Designing an antibody Fv against an anti-sigma factor antagonist

The target was an anti-sigma factor antagonist from Clostridiaceae, or possibly one domain of it. Its binding site was a mostly helical surface, with a hydrophobic patch next to a pair of lysines.

Target sequence: MIIETYIQEHIKIVKISGEVNFENYREFGEGLMRSIKGSHNILLDLEGLTYLNSMGLSCIVKAYAFVKKDKRDFKLCALKEPIKKLFTITKLDKMIALYETLEDARSAYKK

Starting Fv: VH: QVQLQQPGAELVQPGTSVRLSCKASGYTFNNYNIHWVKQRPGQGLEWIGEILLLFDFENYNEKFKTKATLTVDKSSSTAYMQLSSLTSEDSAVYYCTRDEIGSAAFLYWGQGTLVTVSA VL: DIQMTQSPASLSASVGETVTITCRASGNIGSDLAWYQQKQGKSPQLLVYNANNLADGVPSRFSGSESGTQYSLKINSLQPEDFGSYYCQHISKLPYTFGSGTKLELK

Modelled complex:
């Protein structure tokens, strides 16, 4: 799995590609926590994420909690349907803002 | 059968704290979220917050964020809400309730605890 | 936060009448709306979830509907046991806010 970051229009975009599984979830969690440090609002771009287990999902919840405690916004976009279902079944979609596209999420930040 | 058991009443003094309990039975406690709802006498319902047992994570209505603290004891299948710095505005019935898998609607409710903050 | 504007605040009706209670959401909540009945001194009881799905055991004289951001609970042919208070609630995003309630009284 690969984590790439860049800043655009005062938002830090964290792009995640590949699979998060029981072999790499610790590496994913540590990399994600490093990626969200700083003062920027966070947008996770999950277009490239093809598999996510419960340990990986918990890593995302932990990152959300850190950013929220730091009084910054944390949004997700471009979830593939299997990943999106993990959020809806667990009701994480009721607390974490999800968007269909990167552009939709960026538009939401302009409010 | 799914049951959420709450004590019927608590009489408390202003400026103190109280911890309300909600004992769950008839289902797998850790698989569901527990919510708390306030109702002042003759008034409507207010959502206070929830605890997501799968993630040990609490969400609060901003109005109650400094008033209420939600905890659980998983070994006894019991949810708790502590109310701090009690005033007459806190005199109300407090319900615990459970959401459903795939829905945030509240099918199962406790009978409510009437908290009376005496003058 | 999404607010629910519920009307009317109170309603007097006779047994056998048909009544409608409405809620309007301040934002888009789709079908993420529930209706509750509360009789005096009792816990709320779920009537409708997902805007128009009756909970198990709820009589068919109850129905829910939606149009845009407006939601309605209709009670056909009121029975004596239907008097009490009714609340809508959105369940779209946190916080889950309730309408202010409608007290349905016997005329």
């Amino acid at each position: 799995m690969i984590i790439e970051t860049y800043i655009q229009e005062h938002i830090k975009i964290v792009k995640i590609s590949g699979e998060v599984n029981f072999e790499n979830y610790r590496e994913f969690g540590e990399g994600l926590m490093r990626s969200i440090k700083g003062s920027h609002n966070i947008l996770l771009d999950l277009e490239g994420l093809t598999y996510l287990n419960s340990m990986g999902l918990s890593c995302i919840v932990k990152a959300y909690a850190f950013v929220k405690k730091d009084k910054r916004d944390f949004k997700l976009c471009a979830l593939k349907e299997p990943i999106k279902k993990l959020f809806t079944i667990t009701k994480l979609d009721k607390m974490i803002a999800l968007y269909e596209t990167l552009e939709d999420a960026r538009s939401a930040y302009k409010k | 059968q799914v049951q959420l058991q709450q004590p019927g009443a608590e009489l408390v003094q202003p400026g103190t704290s109280v911890r309300l309990s909600c004992k769950a039975s008839g289902y797998t406690f850790n698989n569901y979220n527990i919510h708390w709802v306030k109702q002042r006498p003759g008034q409507g319902l207010e959502w206070i917050g929830e605890i997501l047992l799968l993630f040990d994570f609490e969400n609060y209505n901003e109005k109650f964020k400094t008033k209420a603290t939600l905890t659980v004891d998983k070994s006894s299948s019991t949810a708790y809400m502590q109310l701090s710095s009690l005033t007459s505005e806190d005199s109300a019935v407090y319900y615990c309730t459970r959401d459903e898998i795939g829905s945030a609607a509240f099918l199962y409710w406790g009978q409510g605890t009437l908290v009376t903050v005496s003058a | 936060d999404i607010q629910m504007t519920q009307s009317p605040a109170s309603l007097s009706a006779s047994v056998g009448e048909t009544v409608t209670i409405t809620c309007r959401a301040s934002g888009n909540i789709g079908s993420d709306l529930a209706w509750y009945q509360q009789k005096q001194g009792k816990s709320p009881q779920l009537l409708v979830y997902n805007a128009n799905n009756l909970a198990d055991g709820v009589p068919s004289r109850f129905s829910g509907s939606e149009s845009g951001t407006q939601y309605s609970l209709k009670i056909n042919s009121l029975q004596p046991e239907d008097f009490g208070s009714y609340y809508c609630q959105h369940i779209s995003k946190l916080p889950y806010t309730f309408g202010s309630g409608t007290k349905l009284e016997l005329k």

The prefixes H: and L: mark the binder's heavy and light chains, and target residues have no prefix. Numbering runs sequentially along each chain rather than by an antibody scheme. All structures and binding outcomes here were predicted by computation, not measured.

In the starting model, CDR-H2 covered the hydrophobic patch, with H:F55 against L57, V61, T90 and L92, and H:F57 against Y64, A65 and M95. CDR-H3 met K91, while the light chain gathered around K94. Each trial was made from, and compared with, the best design so far, called the parent.

1. With L:I91→V, the design ranked far higher than the start. This CDR-L3 residue hydrogen-bonded to K94 through its backbone, and the smaller valine kept that bond. Nearby, L:L94 gained packing against K94, while H:D99 lost its packing and salt bridge with K91. Trimming the side chain may have let the loop settle around K94, though the contacts did not clearly explain so large a gain. This variant became the parent.

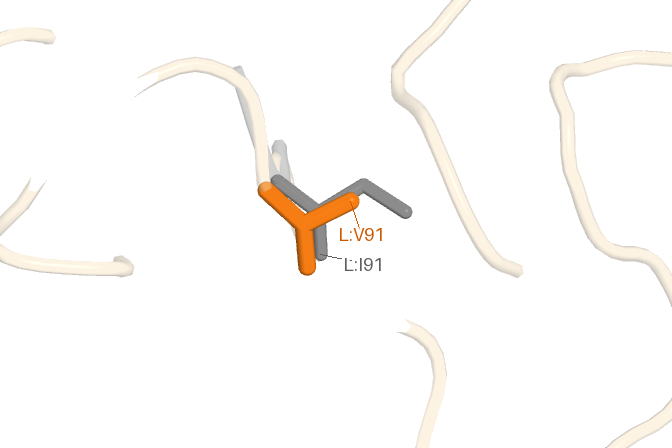
The L:I91→V site, with the old side chain gray and the new one orange; target residues, blue in these close-ups, are too distant to appear here. The close-ups each come from a single predicted structure, whose polar contacts are dashed; the discussion ignores those that don't recur across predictions.

2. Together, H:L52→I, H:F57→L and L:L94→G greatly reduced predicted binding. In the parent, H:F57 lay against V61, Y64, A65 and M95, H:L52 grazed T90, L92 and M95, and L:L94 rested on K94 and M95. The variant could not be placed reliably on the target. Losing both an aromatic ring and a leucine side chain probably uncovered hydrophobic surface around M95.

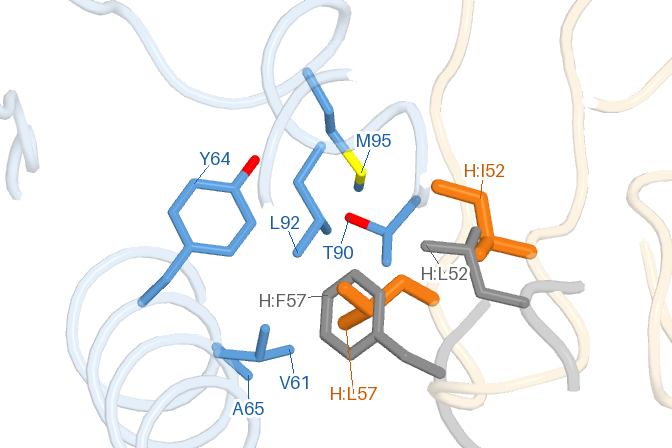
H:F57→L and H:L52→I, shown with V61, Y64, A65, T90, L92 and M95.

3. Pairing H:I101→S with L:V91→T gave a much poorer predicted binder. In CDR-H3, serine brushed K91 just as isoleucine had. In CDR-L3, threonine lost valine's backbone hydrogen bond to K94, and L:L94 stopped packing against that lysine. Threonine resembles valine in shape, so its polarity may have disturbed the loop, but the heavy-chain mutation could also have contributed.

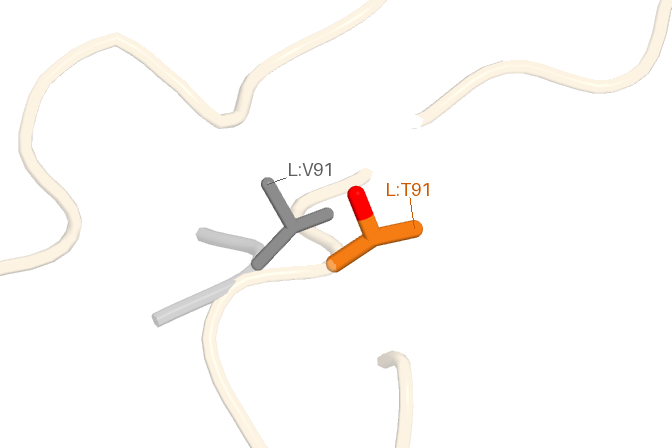
The L:V91→T site, with no target residue near enough to draw.

4. On its own, L:Y96→F was computed to be unfavorable. This CDR-L3 ring lay against K94 with or without its hydroxyl. However, L:L94 lost its packing with K94, while H:D99 gained packing with K91. In this parent, the hydroxyl may have helped position the neighboring residues.

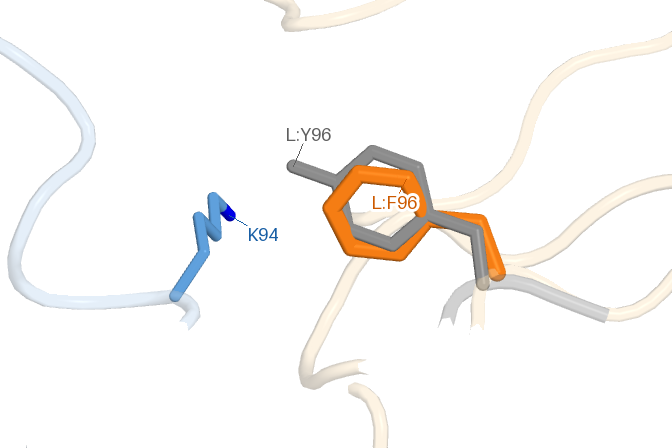
L:Y96→F beside the target's K94.

5. The combination of H:F57→M and H:D99→Y ranked far lower, and no dependable model of the complex emerged. Methionine is hydrophobic but lacks the flat, rigid face that H:F57 presented to Y64 and its neighbors. Tyrosine, meanwhile, replaced a small acid at the edge of K91 with a bulky neutral ring. Either could have been responsible.

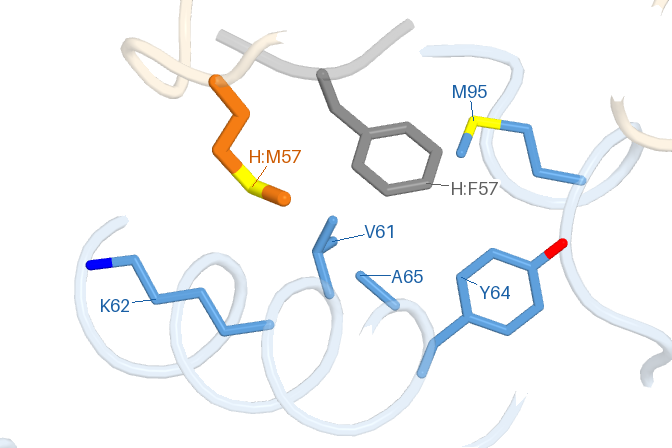
H:F57→M among V61, K62, Y64, A65 and M95.

6. Introducing H:F57→T, H:G102→Y and H:A104→L sharply reduced predicted binding and left the binder's position uncertain. Threonine was probably too small to cover the patch under H:F57. In CDR-H3, H:G102 had skimmed K91 and H:A104 had packed against it, so larger residues there may have crowded the lysine.

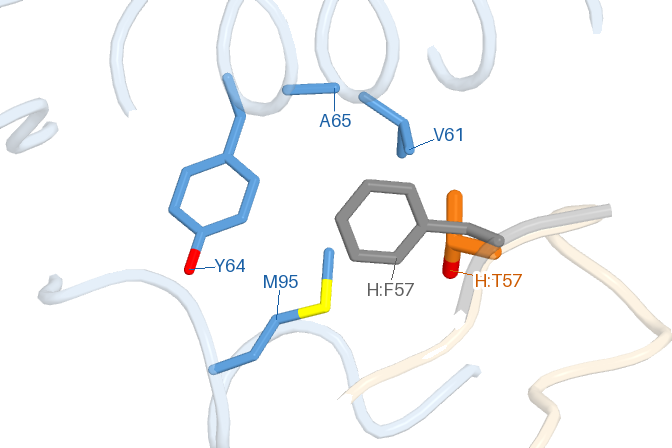
H:F57→T overlaid on the parent's pose, with V61, Y64, A65 and M95.

7. After H:I34→M, predicted binding was essentially unchanged. Neither residue at this CDR-H1 position made lasting contact with the target, which may explain why exchanging one hydrophobic side chain for another mattered little. The mutation was not carried forward.

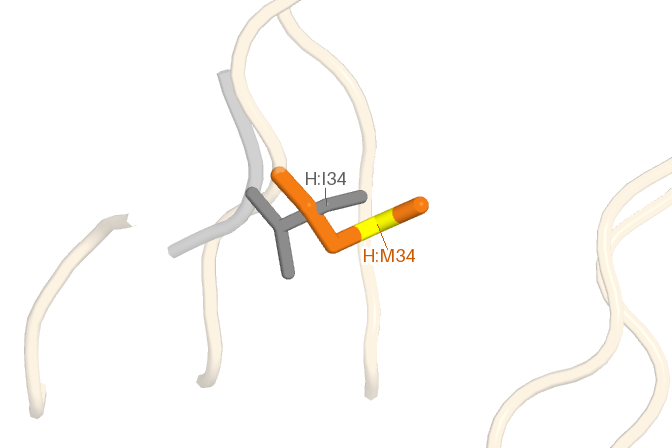
The H:I34→M site, with no target residue near enough to draw.

8. The single mutation L:K93→Y was computed to be strongly unfavorable. The original CDR-L3 lysine made only glancing contact with K94, yet the variant had no reliable bound arrangement. So faint a contact did not explain the result, though a bulky ring might have distorted the loop.

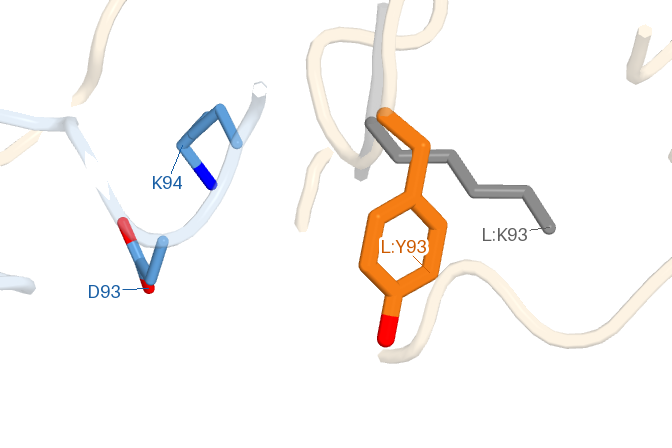
L:K93→Y near the target's D93 and K94.

9. A variant carrying H:F55→Y and H:N59→A ranked far below the parent. H:F55 had nestled among L57, S58, V61, T90 and L92, and H:N59 had leaned on M95. The new contacts could not be modeled with confidence. Burying a hydroxyl in a largely nonpolar pocket may have been costly, as may shortening the side chain next to M95.

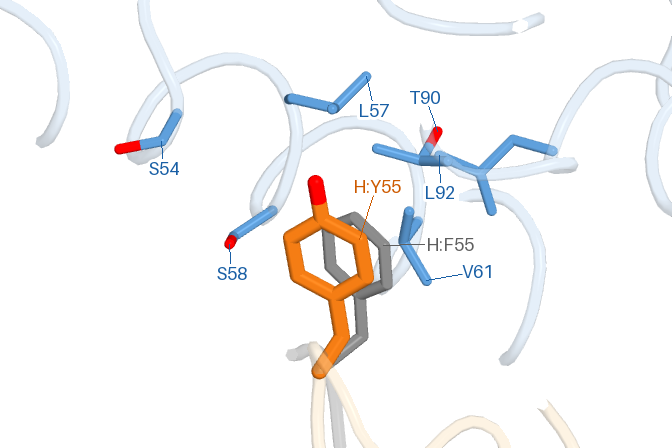
H:F55→Y surrounded by S54, L57, S58, V61, T90 and L92.

10. Combining H:E100→A, L:S92→E and L:Y96→F improved predicted binding. Each position kept its role: H:A100 bonded to K91 through its backbone, L:E92 grazed K94, and L:F96 lay against K94. Elsewhere, H:D99 regained its salt bridge with K91, and H:A104 shifted its packing from K91 to K94. Since L:Y96→F alone had been unfavorable, the other mutations presumably offset or altered its effect, perhaps by placing negative charge better around the lysines. All three entered the new parent.

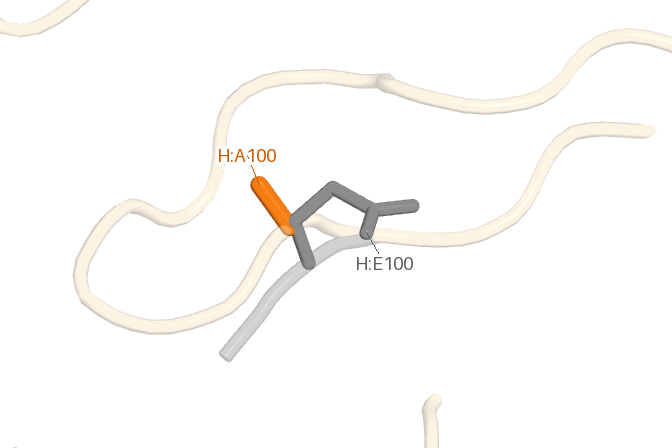
The H:E100→A site, with no target residue near enough to draw.

11. With H:F55→W, H:S103→F and L:E92→W, the Fv was a far poorer predicted binder. H:W55 touched the same residues as phenylalanine, H:F103 kept serine's backbone hydrogen bond to K91, and L:W92 stayed at the fringe of K94. L:K93 gained a hydrogen bond to the D93 backbone, while H:A104 lost its packing with K94. These modest shifts hardly explained the drop, which may have reflected crowding or the loss of an acid near K94.

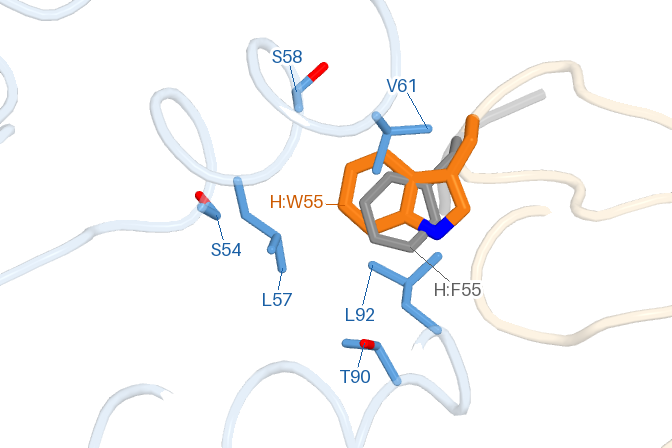
H:F55→W with S54, L57, S58, V61, T90 and L92.

12. H:F55→Y, this time alongside H:S103→A, ranked much lower and yielded no trustworthy complex. H:S103 had bonded to K91 through its backbone, which alanine could in principle also do. Taken with trial 9, this suggested that the pocket around H:F55 disfavored a hydroxyl, although tyrosine was never tested there alone.

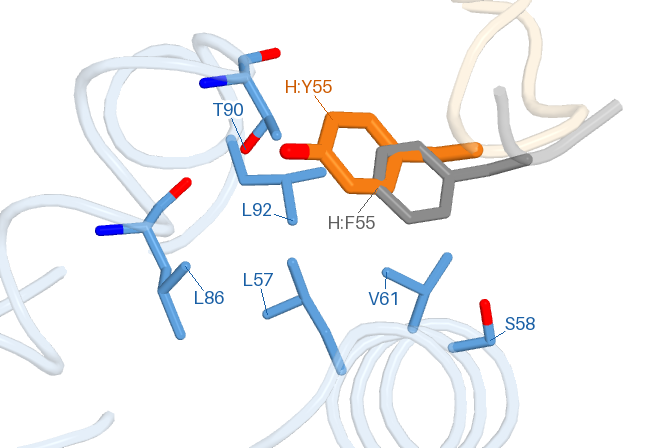
H:F55→Y overlaid on the parent's pose, with L57, S58, V61, L86, T90 and L92.

13. The CDR-L3 mutations L:E92→K, L:L94→Q and L:F96→Y reduced predicted binding. Glutamine preserved the backbone-to-backbone hydrogen bond with K94 but gave up leucine's packing against M95. The restored tyrosine still lay against K94, and L:K92 only skimmed it. Lost hydrophobic contact and a positive charge near the target's lysine were both plausible causes.

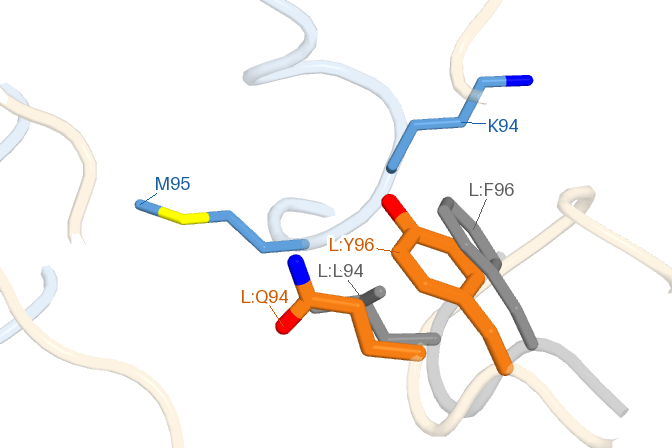
L:L94→Q and L:F96→Y beside K94 and M95.

14. As a set, H:F55→L, L:D32→I and L:F96→K were computed to be highly unfavorable, and the binding geometry was unresolved. In the parent, L:D32 of CDR-L1 formed a salt bridge with K94 while L:F96 packed against it. Removing the acid and turning the ring into a lysine probably made this region repel K94. Leucine may also have underfilled the pocket around H:F55.

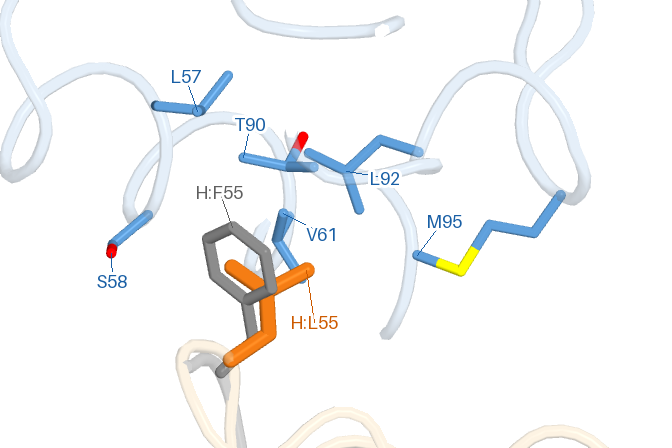
H:F55→L overlaid on the parent's pose, with L57, S58, V61, T90, L92 and M95.

15. Pairing H:F57→Y with H:G102→D gave a better predicted binder. In this parent, H:F57 packed against Y64, A65 and M95, and tyrosine kept those contacts while also reaching V61. H:D102, like the glycine, had no persistent target contact, and H:S103 lost its backbone bond to K91. Fuller coverage of the helix or extra negative charge near a lysine-bearing surface could have helped, but the trial did not separate them. Both mutations were carried forward.

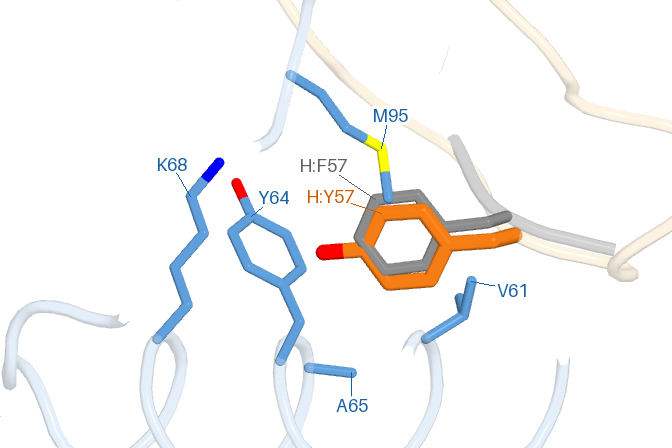
H:F57→Y among V61, Y64, A65, K68 and M95.

16. Under H:F55→N, H:Y57→W and L:D32→Q, predicted binding was greatly reduced, with no convincing placement on the target. Asparagine put a small polar group where phenylalanine had met L57, V61 and L92, and neutral glutamine could not maintain the salt bridge to K94. Any effect of the larger ring at H:57 could not be separated from these changes.

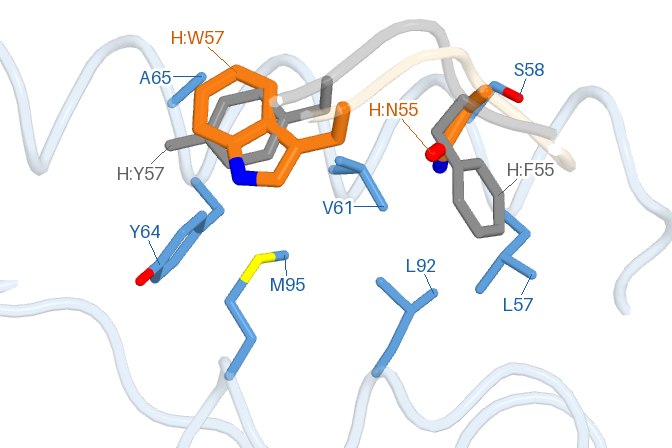
H:Y57→W and H:F55→N with L57, S58, V61, Y64, A65, L92 and M95.

17. By itself, H:Y57→R ranked far lower. Tyrosine had covered V61, Y64, A65 and M95, whereas the arginine variant could not be positioned reliably. This trial isolated the position, and it suggested that a flexible, positively charged side chain was a poor substitute for a ring on this hydrophobic surface.

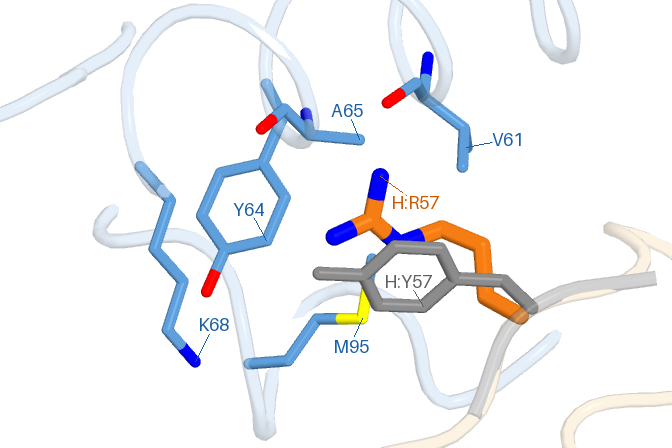
H:Y57→R overlaid on the parent's pose, with V61, Y64, A65, K68 and M95.

18. Combining H:Y57→R with L:L94→V also produced a much poorer predicted binder, again without a dependable complex. L:L94 had bonded to the K94 backbone and rested on M95, which the shorter valine might reach less well. Arginine alone had been enough for a large drop, so the trial showed only that valine did not rescue it.

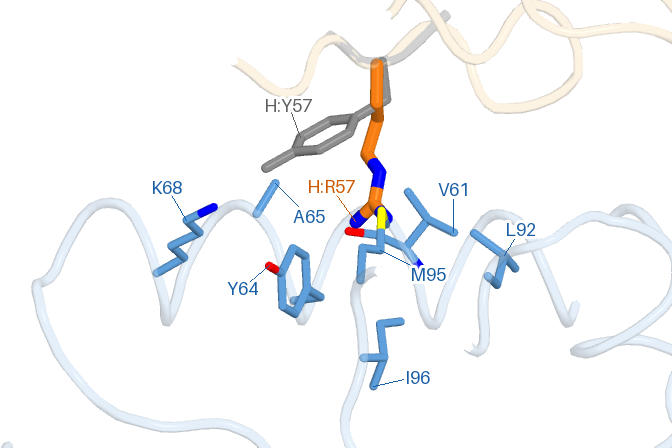
H:Y57→R overlaid on the parent's pose, with V61, Y64, A65, K68, L92, M95 and I96.

The best design overall came from trial 15. It carried H:F57→Y, H:E100→A, H:G102→D, L:I91→V, L:S92→E and L:Y96→F, ranked far higher than the start, and had a confidently modeled interface.

Final Fv: VH: QVQLQQPGAELVQPGTSVRLSCKASGYTFNNYNIHWVKQRPGQGLEWIGEILLLFDYENYNEKFKTKATLTVDKSSSTAYMQLSSLTSEDSAVYYCTRDAIDSAAFLYWGQGTLVTVSA VL: DIQMTQSPASLSASVGETVTITCRASGNIGSDLAWYQQKQGKSPQLLVYNANNLADGVPSRFSGSESGTQYSLKINSLQPEDFGSYYCQHVEKLPFTFGSGTKLELK

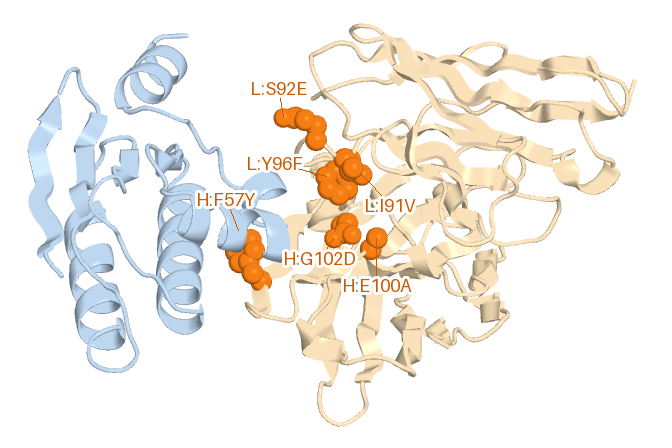
The whole final complex, with the target pale blue, the binder pale orange and the side chains that differ from the start as orange spheres.

On this target's hydrophobic patch, the predictions favored aromatic rings from CDR-H2. Phenylalanine at H:55 sat among L57, S58, V61, T90 and L92, and every variant that replaced it ranked far lower, though all carried other mutations too. At H:57, tyrosine or phenylalanine suited the surface formed by V61, Y64, A65 and M95. Leucines at H:52 and L:94 added cover over M95.

Around the lysines, the favored design combined acids, backbone hydrogen bonds and close packing. K91 met a salt bridge from H:D99 and the backbone of H:A100. K94 met a salt bridge from L:D32, the backbones of L:V91 and L:L94, and packing from H:A104, L:K93 and an aromatic ring at L:96. Valine at L:91 was the only mutation shown to improve predicted binding on its own.

The predictions argued most directly against arginine at H:57 and tyrosine at L:93, and they supported phenylalanine at L:96 only together with other mutations. Less directly, the combined trials disfavored nonaromatic residues at H:55 and H:57, added bulk in CDR-H3, a small or polar residue at L:94, and the loss of negative charge around K94.